The target is an AbrB/MazE/SpoVT family DNA-binding domain-containing protein from Bacteroidota.

Target sequence: MEKMTIKNKRLKMSPGGVVTLNVATRKALGMKVNEPANVSVTVDDNCIVINGNLEADKKTWRVSKSGQLVINAEAKELLSKNEHRHYWVMLDDNKREARLMPY

Starting minibinder sequence: SEDQEALADVLFYLIDGLEEAAKGLVQDPNQIVDQQQNYKLPNSKYAAKYNEAKAIAEKGIKEGTKKALKKYAKKLKKLAKEVAELEDDQ

Folding the sequences together gives this model.
């Protein structure tokens, strides 16, 4: 990642595997205010990578109008390593990307 | 309780999804339910309410009209109140 910013202190994943993306994260992904959007979600080397640039014929994930994203089992396991389920967010507005990293 | 939190999150996710679909803002309404994976299984105490929530959302999506989606979003809100009032302490 050439350019990343930390916009938030710690965020927590709910016990059910829901992460709530704050406004700064949603804006970095290219989402409109109070509207849902589709994103890609992958796990890459101890990091959950969320991207707002969609590829044709690839599965996408809905971020709700309030920022809720239900992550898959692989991503849930990653954030469950710490009993508090906290993570950090690194944003790259140029790439429409958010990286969620466990403590 | 963790199971109540997990179920409440699912309910809010489904409620938002039906309301968004009612406004024509959801590209693929099936995502609202299909992306609720079994990774967040409540214990058996909450399993029936979890299945009820999914069934309500699926019915709204299958009917697909703005009126139906709003109706079933209201049903999910009522269920969310029921879940919030459940007690784990026996």
């Amino acid at each position: 990642m050439e350019k990343m910013t930390i916009k938030n202190k710690r965020l927590k994943m709910s016990p059910g595997g829901v992460v709530t993306l704050n406004v700064a994260t949603r804006k970095a992904l290219g989402m409109k205010v109070n509207e849902p959007a589709n994103v890609s979600v992958t796990v890459d080397d101890n990091c959950i990578v969320i991207n707002g640039n969609l590829e044709a014929d690839k599965k996408t994930w809905r971020v709700s109008k309030s920022g809720q994203l239900v992550i898959n089992a692989e991503a849930k396991e990653l954030l469950s390593k710490n009993e508090h389920r906290h993570y950090w967010v690194m944003l790259d507005d140029n790439k429409r990307e958010a990286r969620l990293m466990p403590y | 309780s963790e199971d109540q939190e997990a179920l409440a999150d699912v309910l809010f996710y489904l409620i938002d999804g039906l309301e968004e679909a009612a406004k024509g803002l959801v590209q693929d309404p099936n995502q609202i339910v299909d992306q609720q994976q079994n990774y967040k299984l409540p214990n058996s105490k909450y399993a029936a309410k979890y299945n009820e929530a999914k069934a309500i959302a699926e019915k709204g999506i299958k009917e697909g009209t703005k009126k139906a989606l709003k109706k079933y979003a209201k049903k999910l809100k009522k269920l969310a109140k029921e879940v919030a009032e459940l007690e784990d302490d026996q």

All structures and outcomes here were computed by a prediction model, not measured in an assay.

The Y13W mutation, in the binder's first helix, raised predicted affinity over the starting design. Both rings packed against target R62, Q68 and V70, but tyrosine hydrogen-bonded to the backbone of R62 and tryptophan to that of Q68. Binder Q35 also gained contacts with R62 and V70. The larger ring probably fitted this patch better. This mutant became the baseline, the best design so far and the parent of the next mutant.

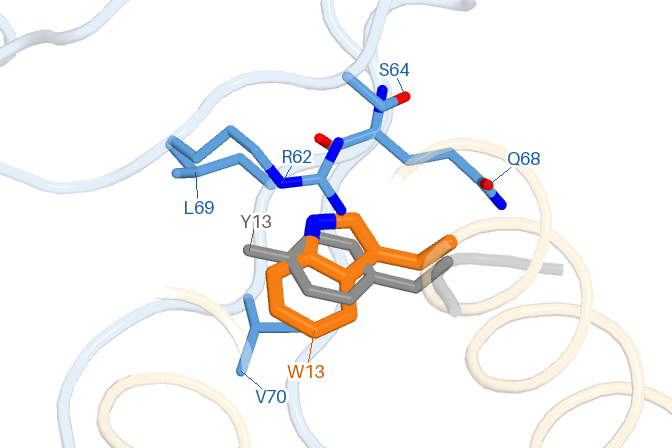
Y13W beside target R62, Q68 and V70, with the old side chain in gray, the new one in orange and target residues in blue. Each close-up shows one of several predicted models, with close polar atoms joined by dashes; some don't hold up in repeat predictions, and the text doesn't count them.

With E19Y, also in the first helix, predicted affinity fell. The glutamate had formed a salt bridge with target K65, whereas tyrosine found no lasting partner. Losing that charge pair was the likely cost, and the mutation was dropped.

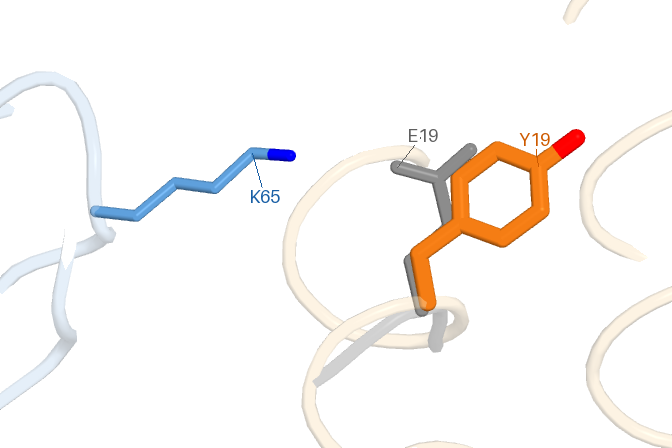
E19Y with target K65.

A6P, in the binder's N-terminal loop, was predicted to diminish binding sharply. Alanine had rested against target P15; proline made no stable contact, and the binder shifted on the target. Binder E2 lost P15 and its salt bridges to target K12 and R85. Proline restricts the backbone, which may have redirected the loop in this baseline.

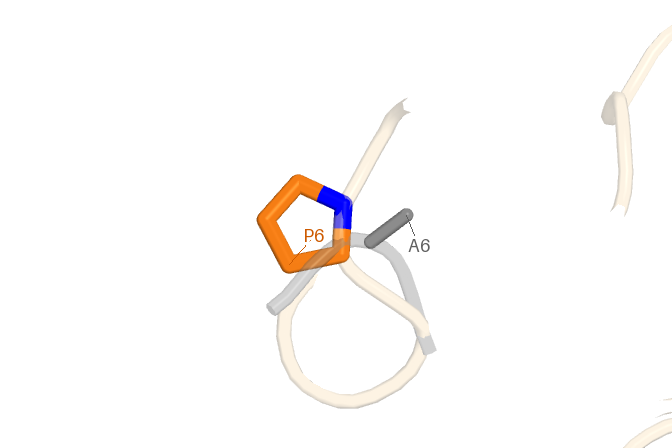
A6P, with the old binder laid onto the new pose and no target residue near enough to draw.

The E20K+K40R mutant was far less likely to bind, by the model, which could no longer place it with confidence. Binder E20, in the first helix, had packed on target P36 and K65, paired with R62 and hydrogen-bonded to the K65 backbone. Loop residue K40 had only grazed the target. A lysine facing R62 and K65 was the likelier problem, though the two mutations were not separated.

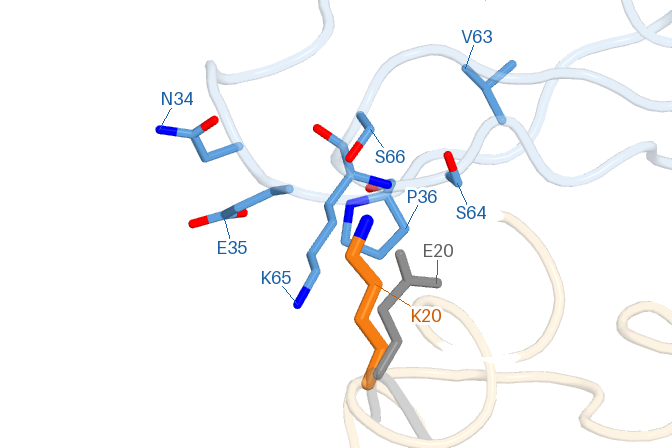
E20K laid onto the earlier design's pose, near target P36, S64 and K65.

Predicted affinity was lower for N51K, in the binder's third helix. Neither side chain made steady contact with the target. Binder D9, D16 and Q31 lost some contacts, but nothing at the mutated site explained the result.

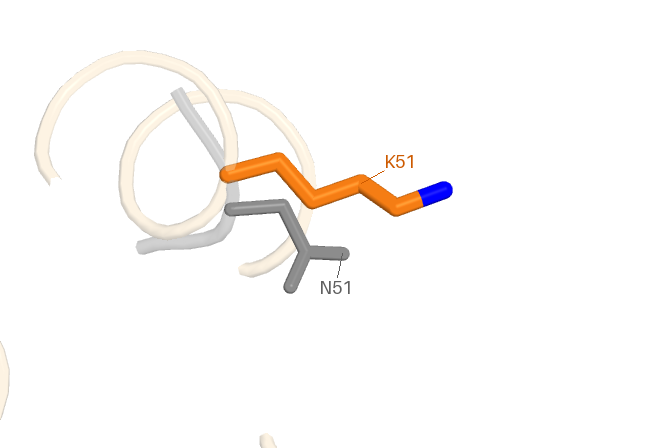
N51K, with no target residue close enough to show.

D9Y+I32R made predicted affinity fall steeply and left no reliable pose. Binder D9, in the first helix, had lain against target V18, and I32, in the second, against R62. A bulky ring might have crowded the first site, or a second arginine might have repelled R62; either could have been responsible.

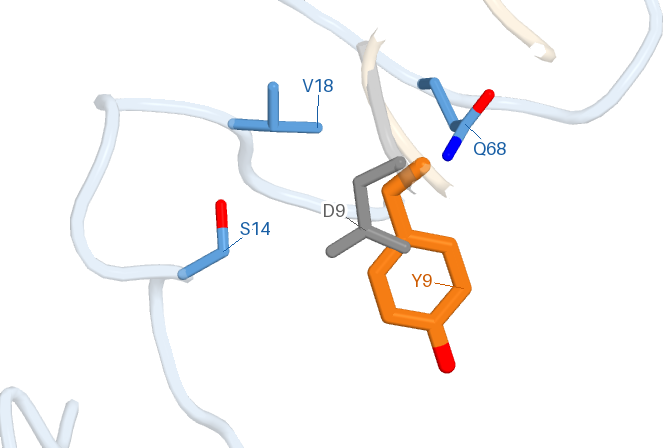
D9Y laid onto the earlier design's pose, with target S14, V18 and Q68.

A6F left predicted affinity essentially unchanged. Phenylalanine packed on target G16 instead of P15, which binder E5 took over, while D9 traded its V18 and Q68 contacts for a hydrogen bond to S14. The extra bulk seemed only to rearrange contacts, and the baseline stayed.

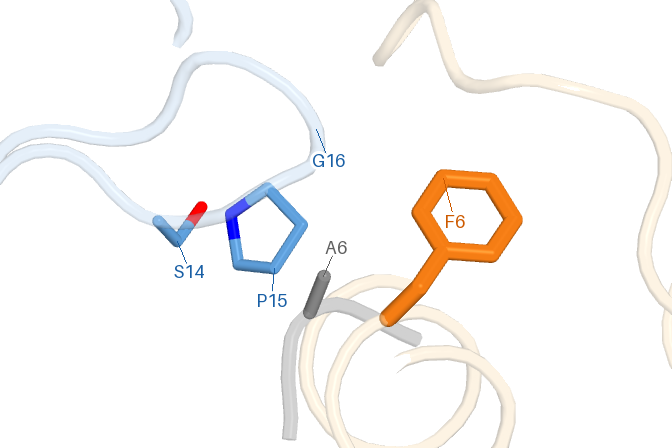
A6F beside target S14, P15 and G16.

For F12K+E20D, both in the first helix, predicted affinity was much lower. Lysine packed on target Q68, which phenylalanine had hardly reached. Aspartate kept the R62 salt bridge and added one to K65, but lost the hydrogen bond to the K65 backbone. Being one carbon shorter than glutamate, it may have lacked the reach, although this pair alone could not assign the blame.

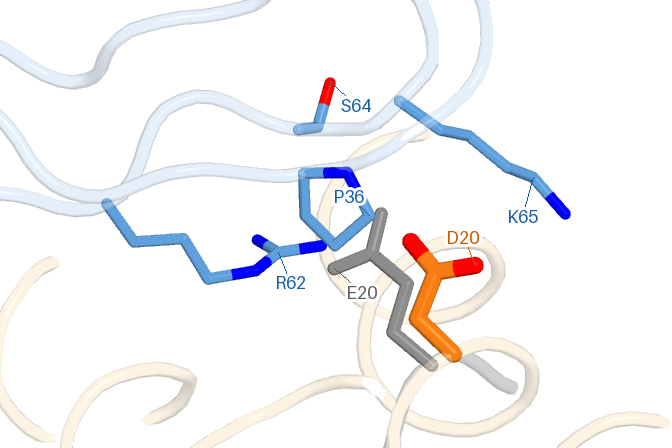
E20D with target P36, R62, S64 and K65.

D16S was predicted to diminish binding greatly. In the first helix, the aspartate had packed against target S64 and K65 and hydrogen-bonded to S66; serine merely brushed R62. The site apparently needed more reach than serine offered, and perhaps a negative charge beside K65.

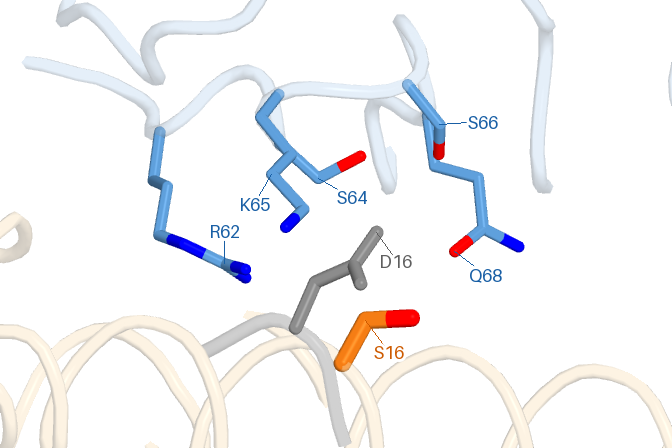
D16S among target R62, S64, K65, S66 and Q68.

Predicted affinity rose with V10I+F12K. In the first helix, valine had skimmed target V18, and isoleucine just reached V70. The new lysine again packed on Q68, where a long, flexible, polar-tipped side chain may fit better than a ring. Neither mutation could be credited alone, but the gain pointed to E20D as the problem in F12K+E20D. Both joined Y13W in the baseline.

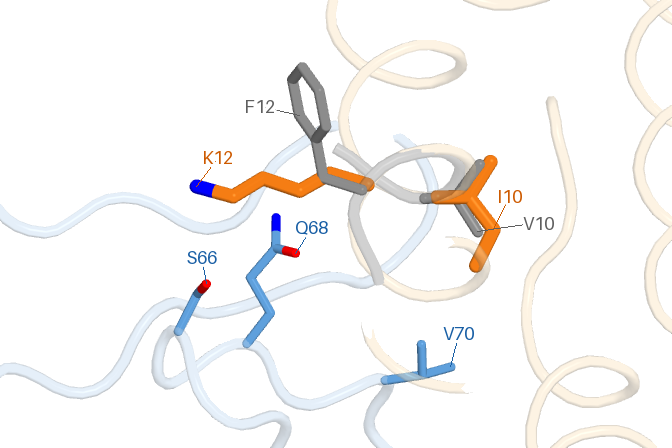
V10I+F12K near target S66, Q68 and V70.

By the model, W13Y+E20D was much less likely to bind. Tyrosine still covered target R62, Q68 and V70 but lacked tryptophan's hydrogen bond to the Q68 backbone. Aspartate paired with K65 while losing both the R62 salt bridge and the K65 backbone bond. Two central positions had changed together, so their shares of the loss were unclear.

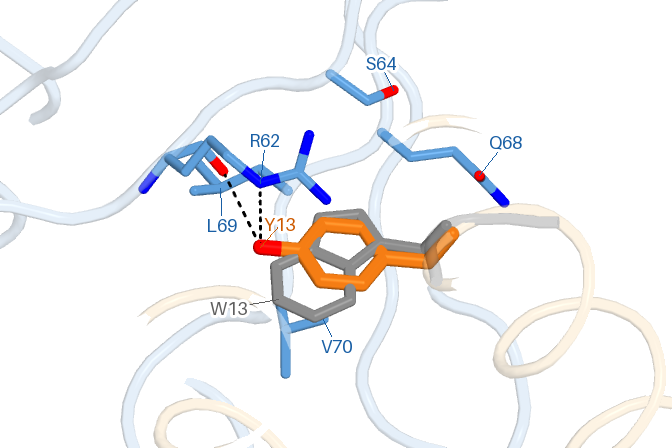
W13Y with target R62, S64, Q68 and V70.

Reversing a charge in the N-terminal loop with E2K made little difference to predicted affinity. Lysine kept the packing on target P15, but gave up the salt bridges to target K12 and R85 and sat near the like charge of R85. Those bridges, on a probably mobile terminus, evidently counted for little. The baseline kept E2.

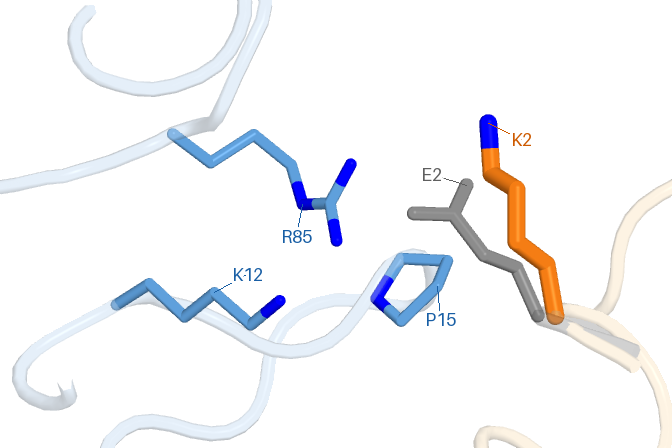
E2K beside target K12, P15 and R85.

E2Y+E20K sent predicted affinity far down, and the model found no convincing placement for the binder. Both glutamates had paired with basic target residues. Since position 2 had just tolerated a charge reversal, suspicion fell again on lysine at position 20, facing target R62 and K65.

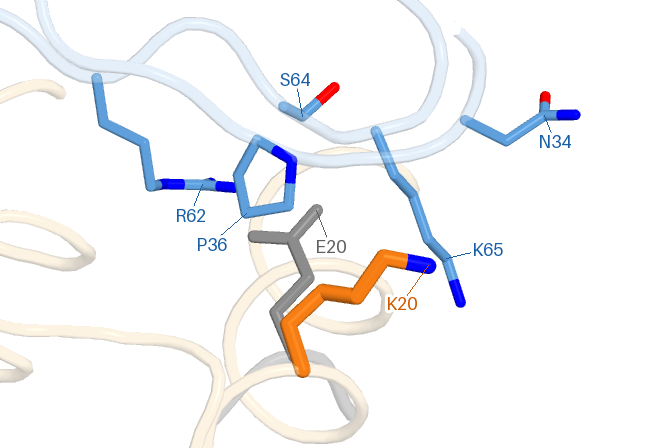
E20K laid onto the earlier design's pose, with target P36, R62 and K65.

On its own, W13Y lowered predicted affinity. Tyrosine hydrogen-bonded to target R62 rather than to the Q68 backbone, and binder Q35 lost the R62 and V70 contacts it had gained with tryptophan. The fall was smaller than for W13Y+E20D, implying that the shorter acid had carried a cost of its own.

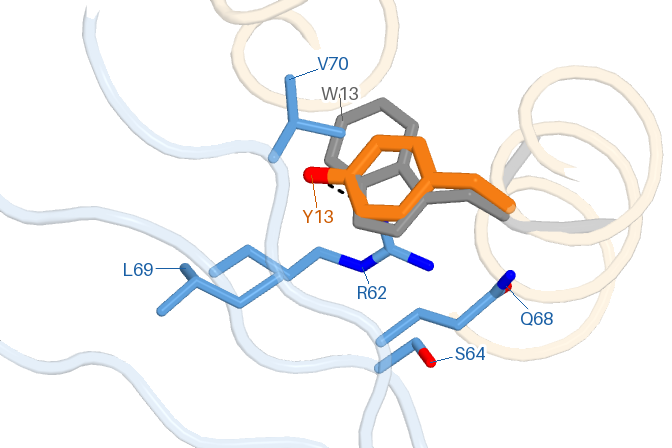
W13Y against target R62, Q68 and V70.

Predicted affinity fell a long way with W13T. Threonine touched target V18 and Q68 but lost the packing on R62 and V70 and all of tryptophan's hydrogen bonds. The order of tryptophan, then tyrosine, then threonine suggested that this patch rewarded a broad aromatic surface.

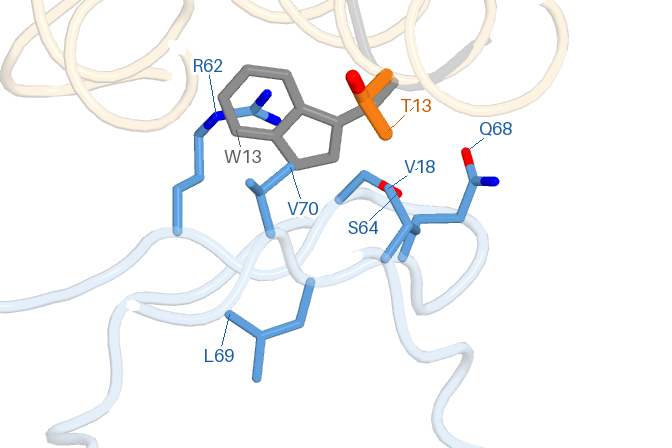
W13T with target V18, R62, Q68 and V70.

N38I, in the binder's second helix, neither boosted nor diminished predicted binding appreciably. Asparagine had packed on target W61 and N72, whereas isoleucine only lightly touched G16, V70, I71 and K76. The asparagine's contacts therefore seemed dispensable, but the swap brought no gain and was not kept.

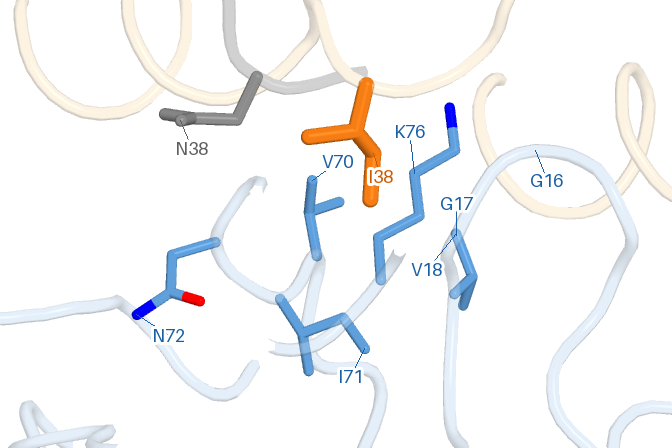
N38I near target G16, V70, I71 and K76.

A6P, now made on the baseline containing V10I+F12K, was predicted to boost binding and was kept. As before, proline gave up alanine's contact with target P15 and made no steady one of its own, but this time the binder did not shift. The contacts did not explain the gain. Proline may have steadied the approach to the first helix in this sequence, having been very costly in the earlier one.

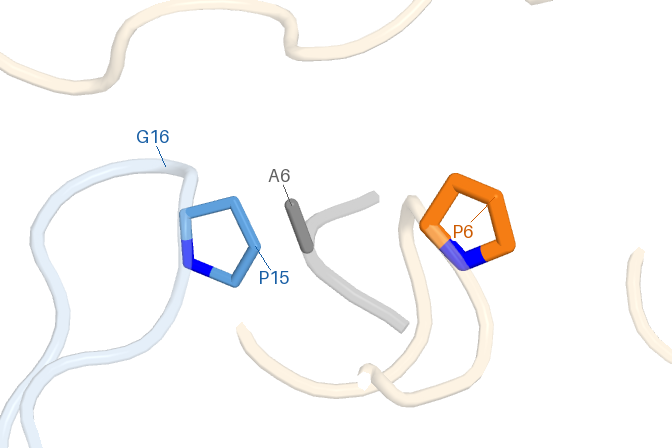
A6P near target P15 and G16.

The best design overall was thus A6P+V10I+F12K+Y13W, with a confidently modelled interface and a predicted affinity far higher than at the start.

Final sequence: SEDQEPLADILKWLIDGLEEAAKGLVQDPNQIVDQQQNYKLPNSKYAAKYNEAKAIAEKGIKEGTKKALKKYAKKLKKLAKEVAELEDDQ

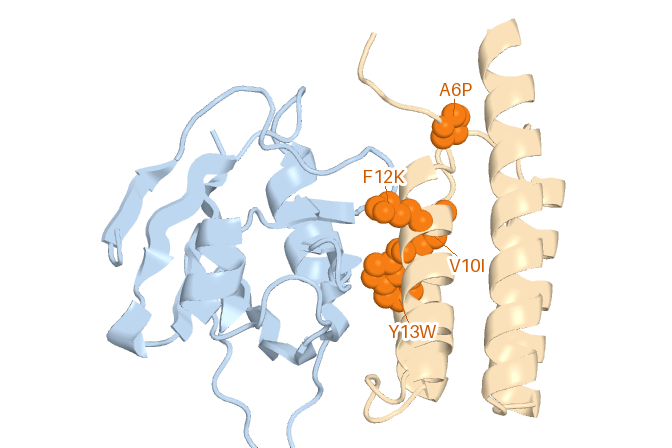
The whole final complex, with the target in pale blue, the binder in pale orange and the side chains that differ from the start as orange spheres.

Against this target, the predictions favored a first helix that combined one large aromatic residue with a row of acids. Binder position 13 did best as tryptophan, covering target R62, Q68 and V70 and hydrogen-bonding to the Q68 backbone. The favored acids were D16 by target K65 and S66, E19 paired with K65, and E20, long enough to reach both R62 and the K65 backbone. I10 and K12 were favored as a pair, with the binder's lysine ending up against target Q68 and S66. Binder D9 met target S14 and V18, and Q31 and Q35 met the strand region around T60 to R62, though none of these three was mutated alone.

The predictions argued against a smaller residue at binder position 13, against removing the acid at 16 or 19 and, from double mutants, against shortening E20 or reversing its charge. D9Y+I32R and N51K were also disfavored. Positions 2 and 38 tolerated a substitution, and position 6 depended on context: proline there was favored only once I10 and K12 were in place.